The target was a ricin B lectin domain-containing protein from Hortaea werneckii. Its site consisted mostly of loops, with some strand and helix, and mixed aromatic and charged side chains with accessible backbone. The starting design was a 63-residue minibinder that met this surface with two helices and their adjoining loops.

Target sequence: MPYHLIAVNGGRVCQRRDDQVKTDTAERTDKAQQWEIEGSVNGEVAFRNLANGEYLNAEKGDAAGKVKVGPRQTWKLEKGYAPNSVWIKSVEFEDKKACLCNSYANHTKDNVVYMWPQQDAWEHSMLWYIRDVNECGADPLMLLHVQ

Starting binder: LRPITDREAETYAREVVELAKHPSPSSTEEDLILAAIREIEVYYSGDAVERFLAAVERVRAAQ

The predicted pose of the binder on its target:
Amino acid sequence: MPYHLIAVNGGRVCQRRDDQVKTDTAERTDKAQQWEIEGSVNGEVAFRNLANGEYLNAEKGDAAGKVKVGPRQTWKLEKGYAPNSVWIKSVEFEDKKACLCNSYANHTKDNVVYMWPQQDAWEHSMLWYIRDVNECGADPLMLLHVQ
Amino acid sequence: LRPITDREAETYAREVVELAKHPSPSSTEEDLILAAIREIEVYYSGDAVERFLAAVERVRAAQ
Repeated sequence: MPYHLIAVNGGRVCQRRDDQVKTDTAERTDKAQQWEIEGSVNGEVAFRNLANGEYLNAEKGDAAGKVKVGPRQTWKLEKGYAPNSVWIKSVEFEDKKACLCNSYANHTKDNVVYMWPQQDAWEHSMLWYIRDVNECGADPLMLLHVQ
Repeated sequence: LRPITDREAETYAREVVELAKHPSPSSTEEDLILAAIREIEVYYSGDAVERFLAAVERVRAAQ
């Protein structure tokens, strides 16, 4: 079941591009934007990109740490402040509270995805929707299992 | 592409209305509505945007 990872702050989706992960306008047939989820949504999950079979991977957990596809890493989904949203928290860099973060992308700004320390407030750049590519929608079934 | 359901339109509308209560420098209410429209246009056919916007008004009125 392929999924989009959708940035709350612009509605763009995570795409494997070059040696990074960026957000871009959704294209339903673009495998570089499609991720298989492996593991338990209430535990640890890995995100496998369907373009090349590599995994969502943080090179380091420091602020502005590079995100790419590469060796398998696991993440924890934590219910976000925005409805149906989640934090996507690095297990490998849990000691740095490192989360997946989208740059300012709702207009013409750079769309790079990077690591950033989890915030205690409504930070739109660090909140994500995870939605089925084929159901196209606001079916939050996966998110209903995240407590 | 498929038609949006009333439930889906309302879900998107509730997301936007709640997000708009907590704006950020990069996400005004107008930006949030436009982002939802962008997503909806990718996944849904027909009058989905009009139905979403109508749902936004219904959610606002219910508060």

All structures and outcomes here were computed, and remain plausible predictions untested by experiment. Each candidate was made from the working design, the best one so far, and compared with it.

## Candidate 1

E18D with Y43F came out behind in the prediction, with no reliable pose. Binder Glu18 had rested against target Pro83, and binder Tyr43 had hydrogen-bonded to target His4. Aspartate has less reach and phenylalanine lacks the hydroxyl, so either edit could have hurt.

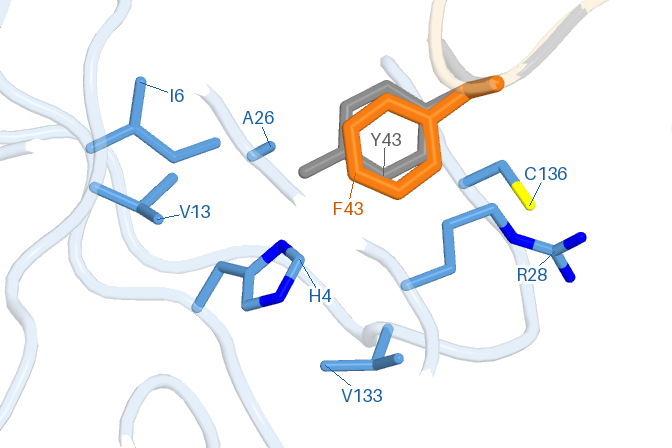
Y43F laid onto the earlier pose, with the old side chain gray, the new one orange, and target residues including His4, Arg28 and Cys136 blue. The close-ups each come from a single predicted structure, whose polar contacts are dashed; a bond that most other predictions lack is treated as absent in the text.

## Candidate 2

Pairing E8Y with Y12L put the candidate behind. Both original helix 1 residues had leaned on target Ala138. The new Tyr8 hydrogen-bonded to target Arg131 and met Pro140, but Leu12 only grazed that arginine, and binder Leu32 lost target His124. Those losses may have outweighed the gains.

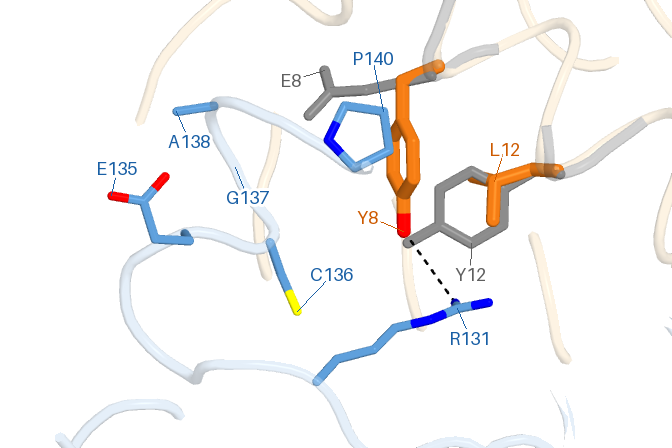
E8Y and Y12L near target Arg131, Ala138 and Pro140.

## Candidate 3

L19Q and S24M came out far behind, and the binder could not be placed reliably. Its Leu19 had nestled among target Val8, Ala82, Trp122 and His124, while its Ser24 hardly reached the target. A polar amide in that largely hydrophobic patch seemed the likelier culprit.

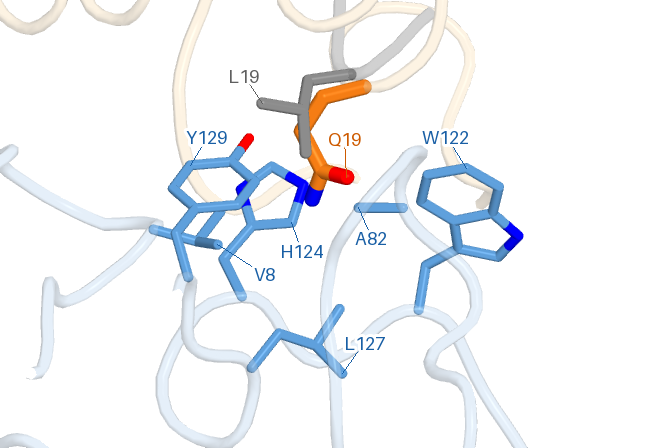
L19Q laid onto the earlier pose, among target Val8, Ala82, Trp122 and His124.

## Candidate 4

The prediction put E15F with Y43H far behind, without a dependable pose. Binder Glu15 had formed a salt bridge with target Arg131 and a hydrogen bond with Asn84, neither possible for phenylalanine. Histidine also shortened the side chain that had reached target His4, Arg28 and Cys136.

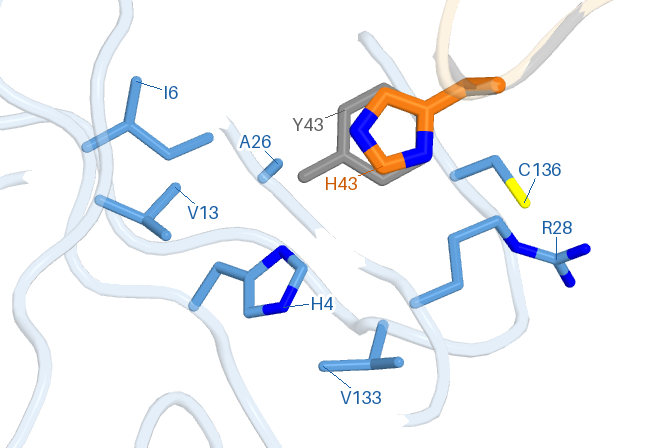
Y43H laid onto the earlier pose, beside target His4, Arg28 and Cys136.

## Candidate 5

E15F, now with P23A, again finished far behind with an uncertain pose. Binder Pro23 had made no lasting target contact, which pointed toward the lost Glu15 carboxylate, although removing proline could also have loosened the loop.

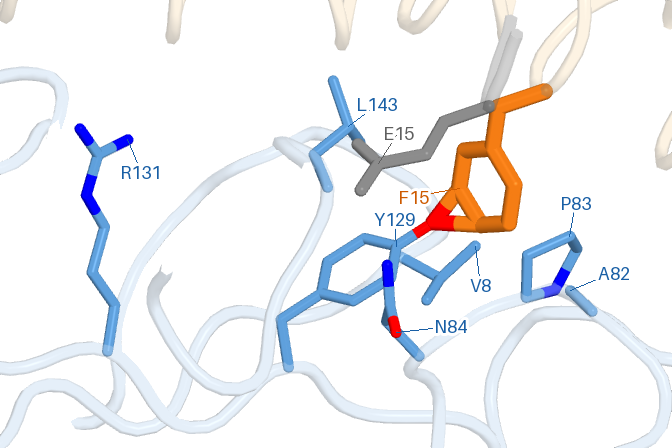
E15F near target Asn84, Tyr129 and Arg131.

## Candidate 6

E8V with H22R came out ahead in the prediction. Binder Val8 lay against target Gly137 as well as Ala138. Binder Arg22 traded histidine's contacts with target Trp122 and His124 for packing against Tyr81 and a salt bridge to Glu123, and the backbone of binder Leu19 gained a hydrogen bond to that tyrosine. Charge pairing, nonpolar packing or both may have helped. This became the working design.

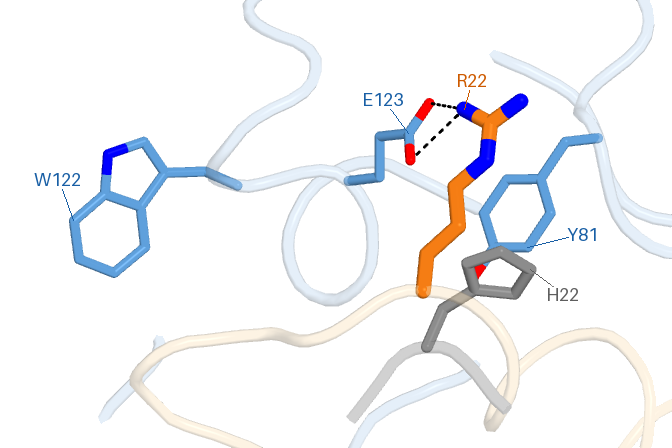
H22R with target Tyr81, Trp122 and Glu123.

## Candidate 7

Y43R alone fell far behind, leaving no trustworthy pose. The tyrosine had lain against target His4, Arg28 and Cys136. Arginine probably suffered both from lacking the ring and from bringing positive charge near target Arg28.

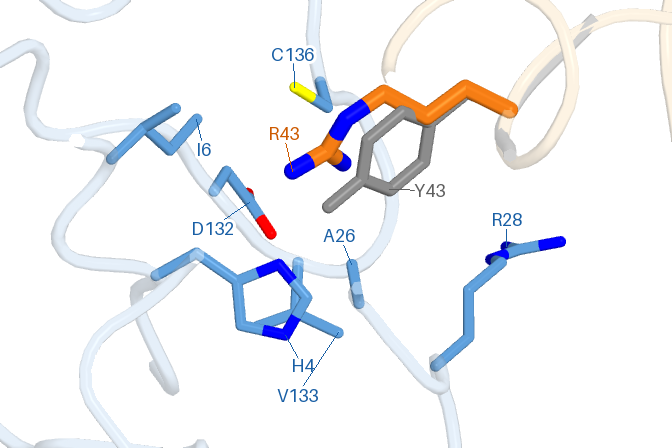
Y43R laid onto the earlier pose, near target His4, Arg28 and Cys136.

## Candidate 8

L1H with V8L came out about level and was not kept. Binder position 1 gave up only a faint touch on target Arg28, while Leu8 merely brushed target Gly137. Binder Arg7 lost its salt bridge to target Asp139, perhaps offset by a new hydrogen bond from binder Ser26 to target Ser125.

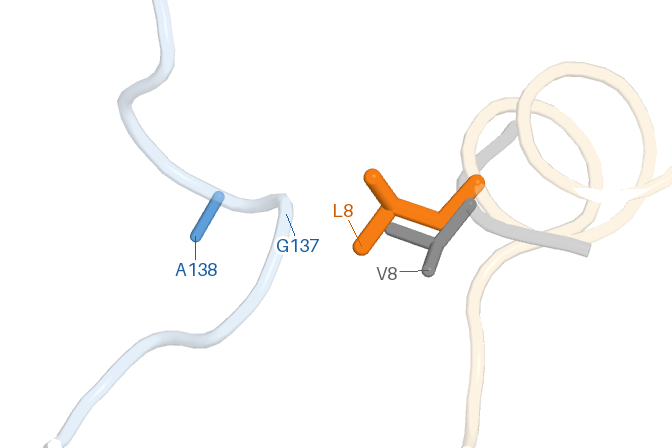
V8L beside target Gly137 and Ala138.

## Candidate 9

With L19F and S26V, the candidate dropped behind. Binder Phe19 kept leucine's contacts and added target Ser85, Leu127 and Tyr129, while binder Val26 settled against target Trp122 and His124. However, binder Arg7, Tyr12 and Tyr43 each lost contact elsewhere, suggesting that added bulk disturbed the other end of the interface.

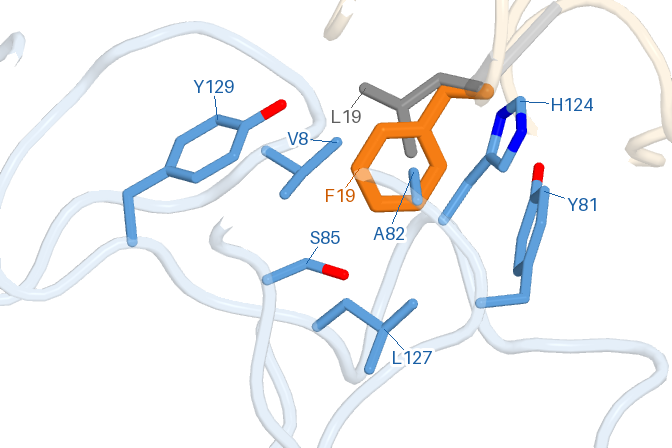
L19F among target Val8, Tyr81, Leu127 and Tyr129.

## Candidate 10

R7N plus E15R landed far behind, with no convincing placement. Binder Arg7 had paired with target Asp139, and binder Glu15 with target Arg131. The edits removed both complementary charges and presumably set one arginine against another.

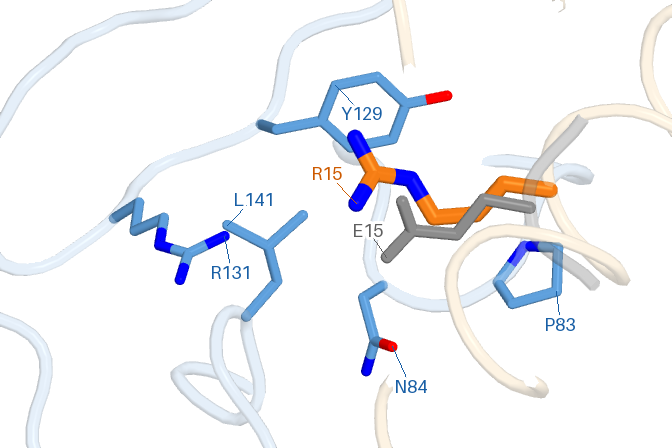
E15R near target Asn84, Tyr129 and Arg131.

## Candidate 11

Combining E15R with R22F also came out far behind. Binder Arg15 hydrogen-bonded to target Tyr129 but lacked the links to Asn84 and Arg131. Binder Phe22 contacted target Tyr81 and Trp122 but could not pair with Glu123. The new contacts apparently did not repay the lost salt bridges.

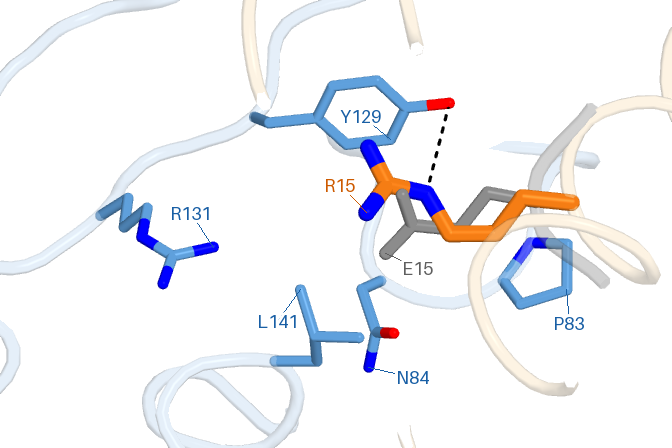
E15R with target Pro83, Tyr129 and Arg131.

## Candidate 12

R22N and Y43F trailed far behind in the prediction, and the pose was unresolved. Asparagine removed the charge facing target Glu123, and phenylalanine the hydroxyl available to target His4. Their shares could not be separated.

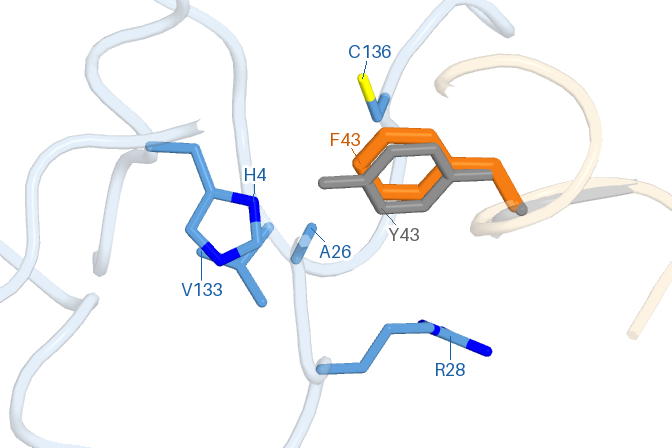
Y43F laid onto the earlier pose, near target His4, Arg28 and Val133.

## Candidate 13

L32S with R38Y ended far behind, again without a reliable pose. On helix 2, binder Leu32 had covered target His124, and binder Arg38 had hydrogen-bonded to the backbone of target Gly10. Any relief from removing a positive charge near target Arg12 was apparently outweighed.

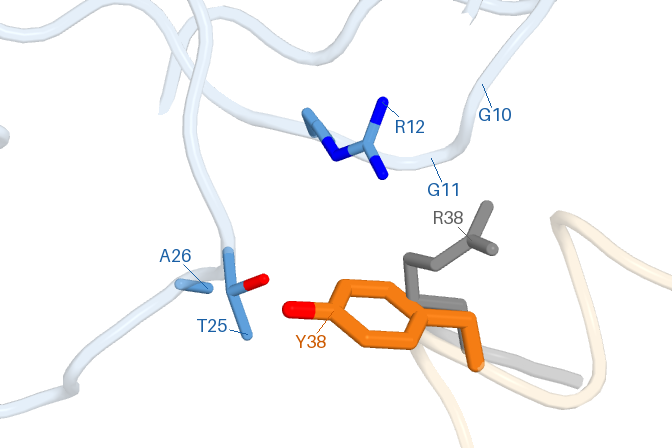
R38Y laid onto the earlier pose, beside target Gly10 and Arg12.

## Candidate 14

The single edit A35D came out far behind. Binder Ala35 had sat against target Gly10, probably leaving little room for a larger, charged group. The binder shifted: its Asp35 hydrogen-bonded to target His107, and helix 1 lost contacts with target Gly137 and Ala138.

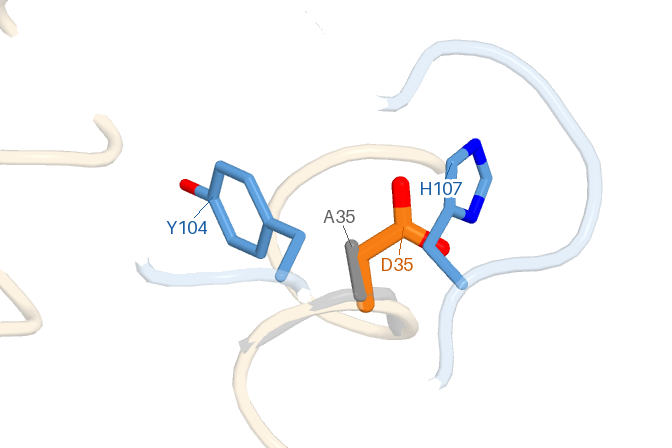
A35D near target Tyr104 and His107, with the old binder laid onto the new pose.

## Candidate 15

E15D together with A35M left the candidate far behind and its pose in doubt. Aspartate kept the charge but may have fallen short of target Asn84 and Arg131, while methionine may have crowded target Gly10. Either could have been responsible.

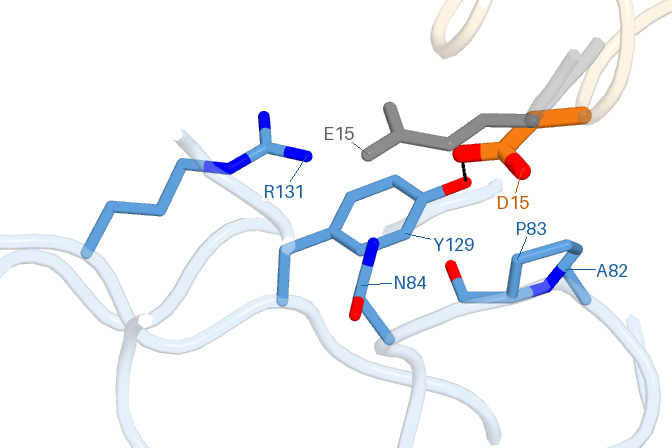
E15D near target Asn84, Tyr129 and Arg131.

## Candidate 16

Y12H came out ahead in the prediction and joined the working design. Histidine lay against target Gly137 as tyrosine had, and binder Arg2 gained a hydrogen bond to the backbone of target Asn134. The smaller ring may have allowed some settling, but its own contacts did not explain the gain.

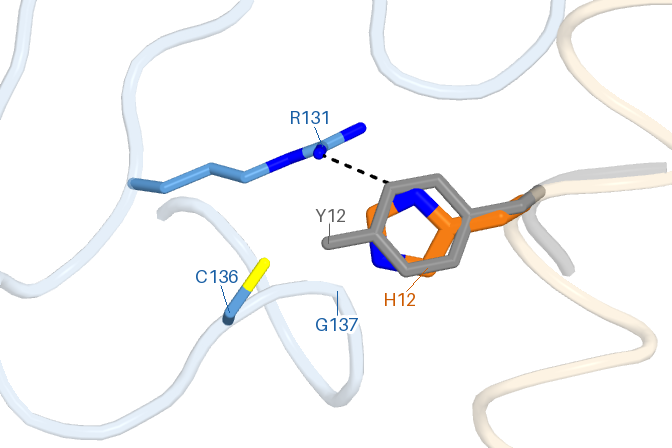
Y12H beside target Arg131, Cys136 and Gly137.

## Candidate 17

S24G with S27R fell far behind. Binder Gly24 lost most of serine's packing against target His124. Binder Arg27 reached target Asn9 and Asn106, where serine had only skimmed the surface, but binder Leu19 lost its packing against target Tyr81. Added flexibility or bulk may have unsettled the loop.

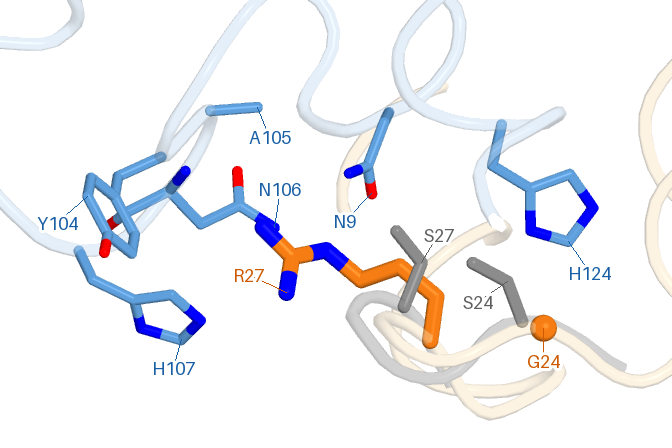
S24G and S27R near target Asn9, Asn106 and His124.

## Candidate 18

The prediction placed E15P far behind. Proline still touched target Pro83 and Tyr129 but lost the bonds to Asn84 and Arg131, and binder Leu19 let go of target Tyr81. Packing alone seemed insufficient here, though proline may also have distorted helix 1.

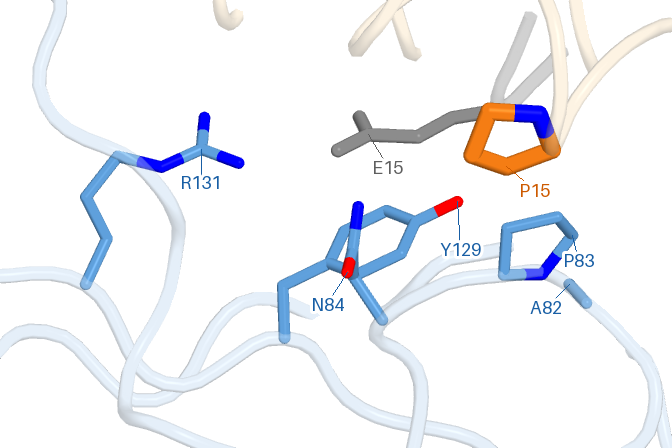
E15P with target Pro83, Asn84, Tyr129 and Arg131.

## Candidate 19

R22N with S27I came out far behind. Binder Asn22 kept the contacts with target Tyr81 and His124 but not the Glu123 salt bridge. Binder Ile27 leaned on target Asn9, while binder Pro25 left target Trp122. The missing charge was a plausible cause, as was a disturbed loop.

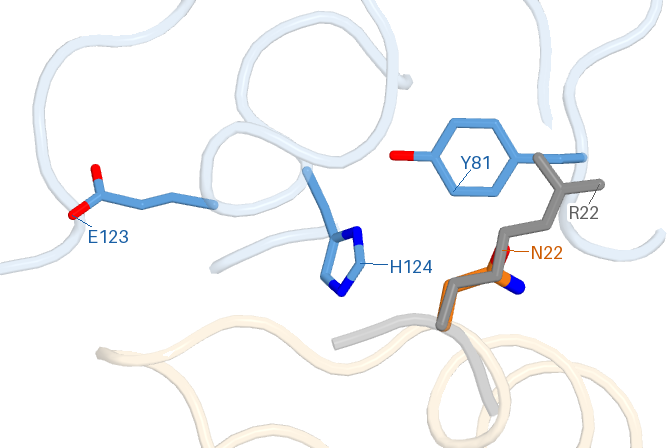
R22N beside target Tyr81, Glu123 and His124.

## The final design and what the target favored

The best design was candidate 16, carrying E8V, Y12H and H22R. It came out far ahead of the start in the prediction, with a confidently modelled interface.

Final binder: LRPITDRVAETHAREVVELAKRPSPSSTEEDLILAAIREIEVYYSGDAVERFLAAVERVRAAQ

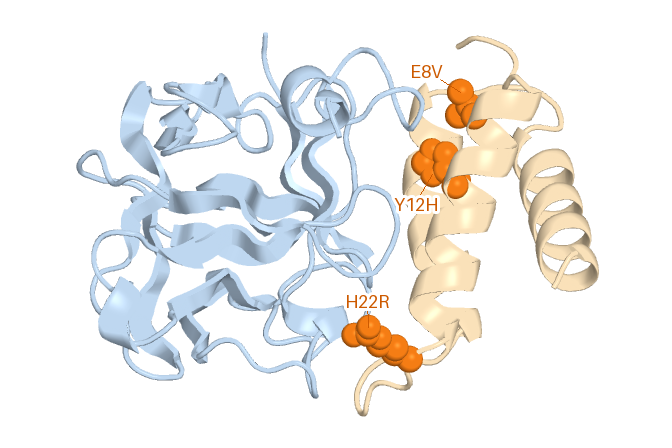
The final complex, with the target pale blue, the binder pale orange, and the side chains changed by E8V, Y12H and H22R as orange spheres.

The predictions favored an interface built around binder positions 15, 19, 22 and 43. Glutamate at 15 engaged target Asn84 and Arg131, and every candidate replacing it fell far behind. Leucine at 19 suited the patch at target Val8, Tyr81 and Ala82. Arginine at 22 offered length against target Tyr81 and charge for Glu123. Tyrosine at 43 set a ring against target Arg28 and Cys136 while hydrogen-bonding to His4, Arg12 and the Val133 backbone. The evidence for 19 and 22 came only from paired edits.

Around these, the favored binder had a small alanine at 35, valine at 8 and histidine at 12, with Leu32 against target His124 and the never-edited Glu39 paired with target Arg12. The predictions argued against giving up the salt bridges at 15 and 22, placing arginine at 43 or enlarging 35. Less certainly, they disfavored a polar or bulkier residue at 19 and replacing the loop serines. Extra local contacts generally did not pay when established ones were lost.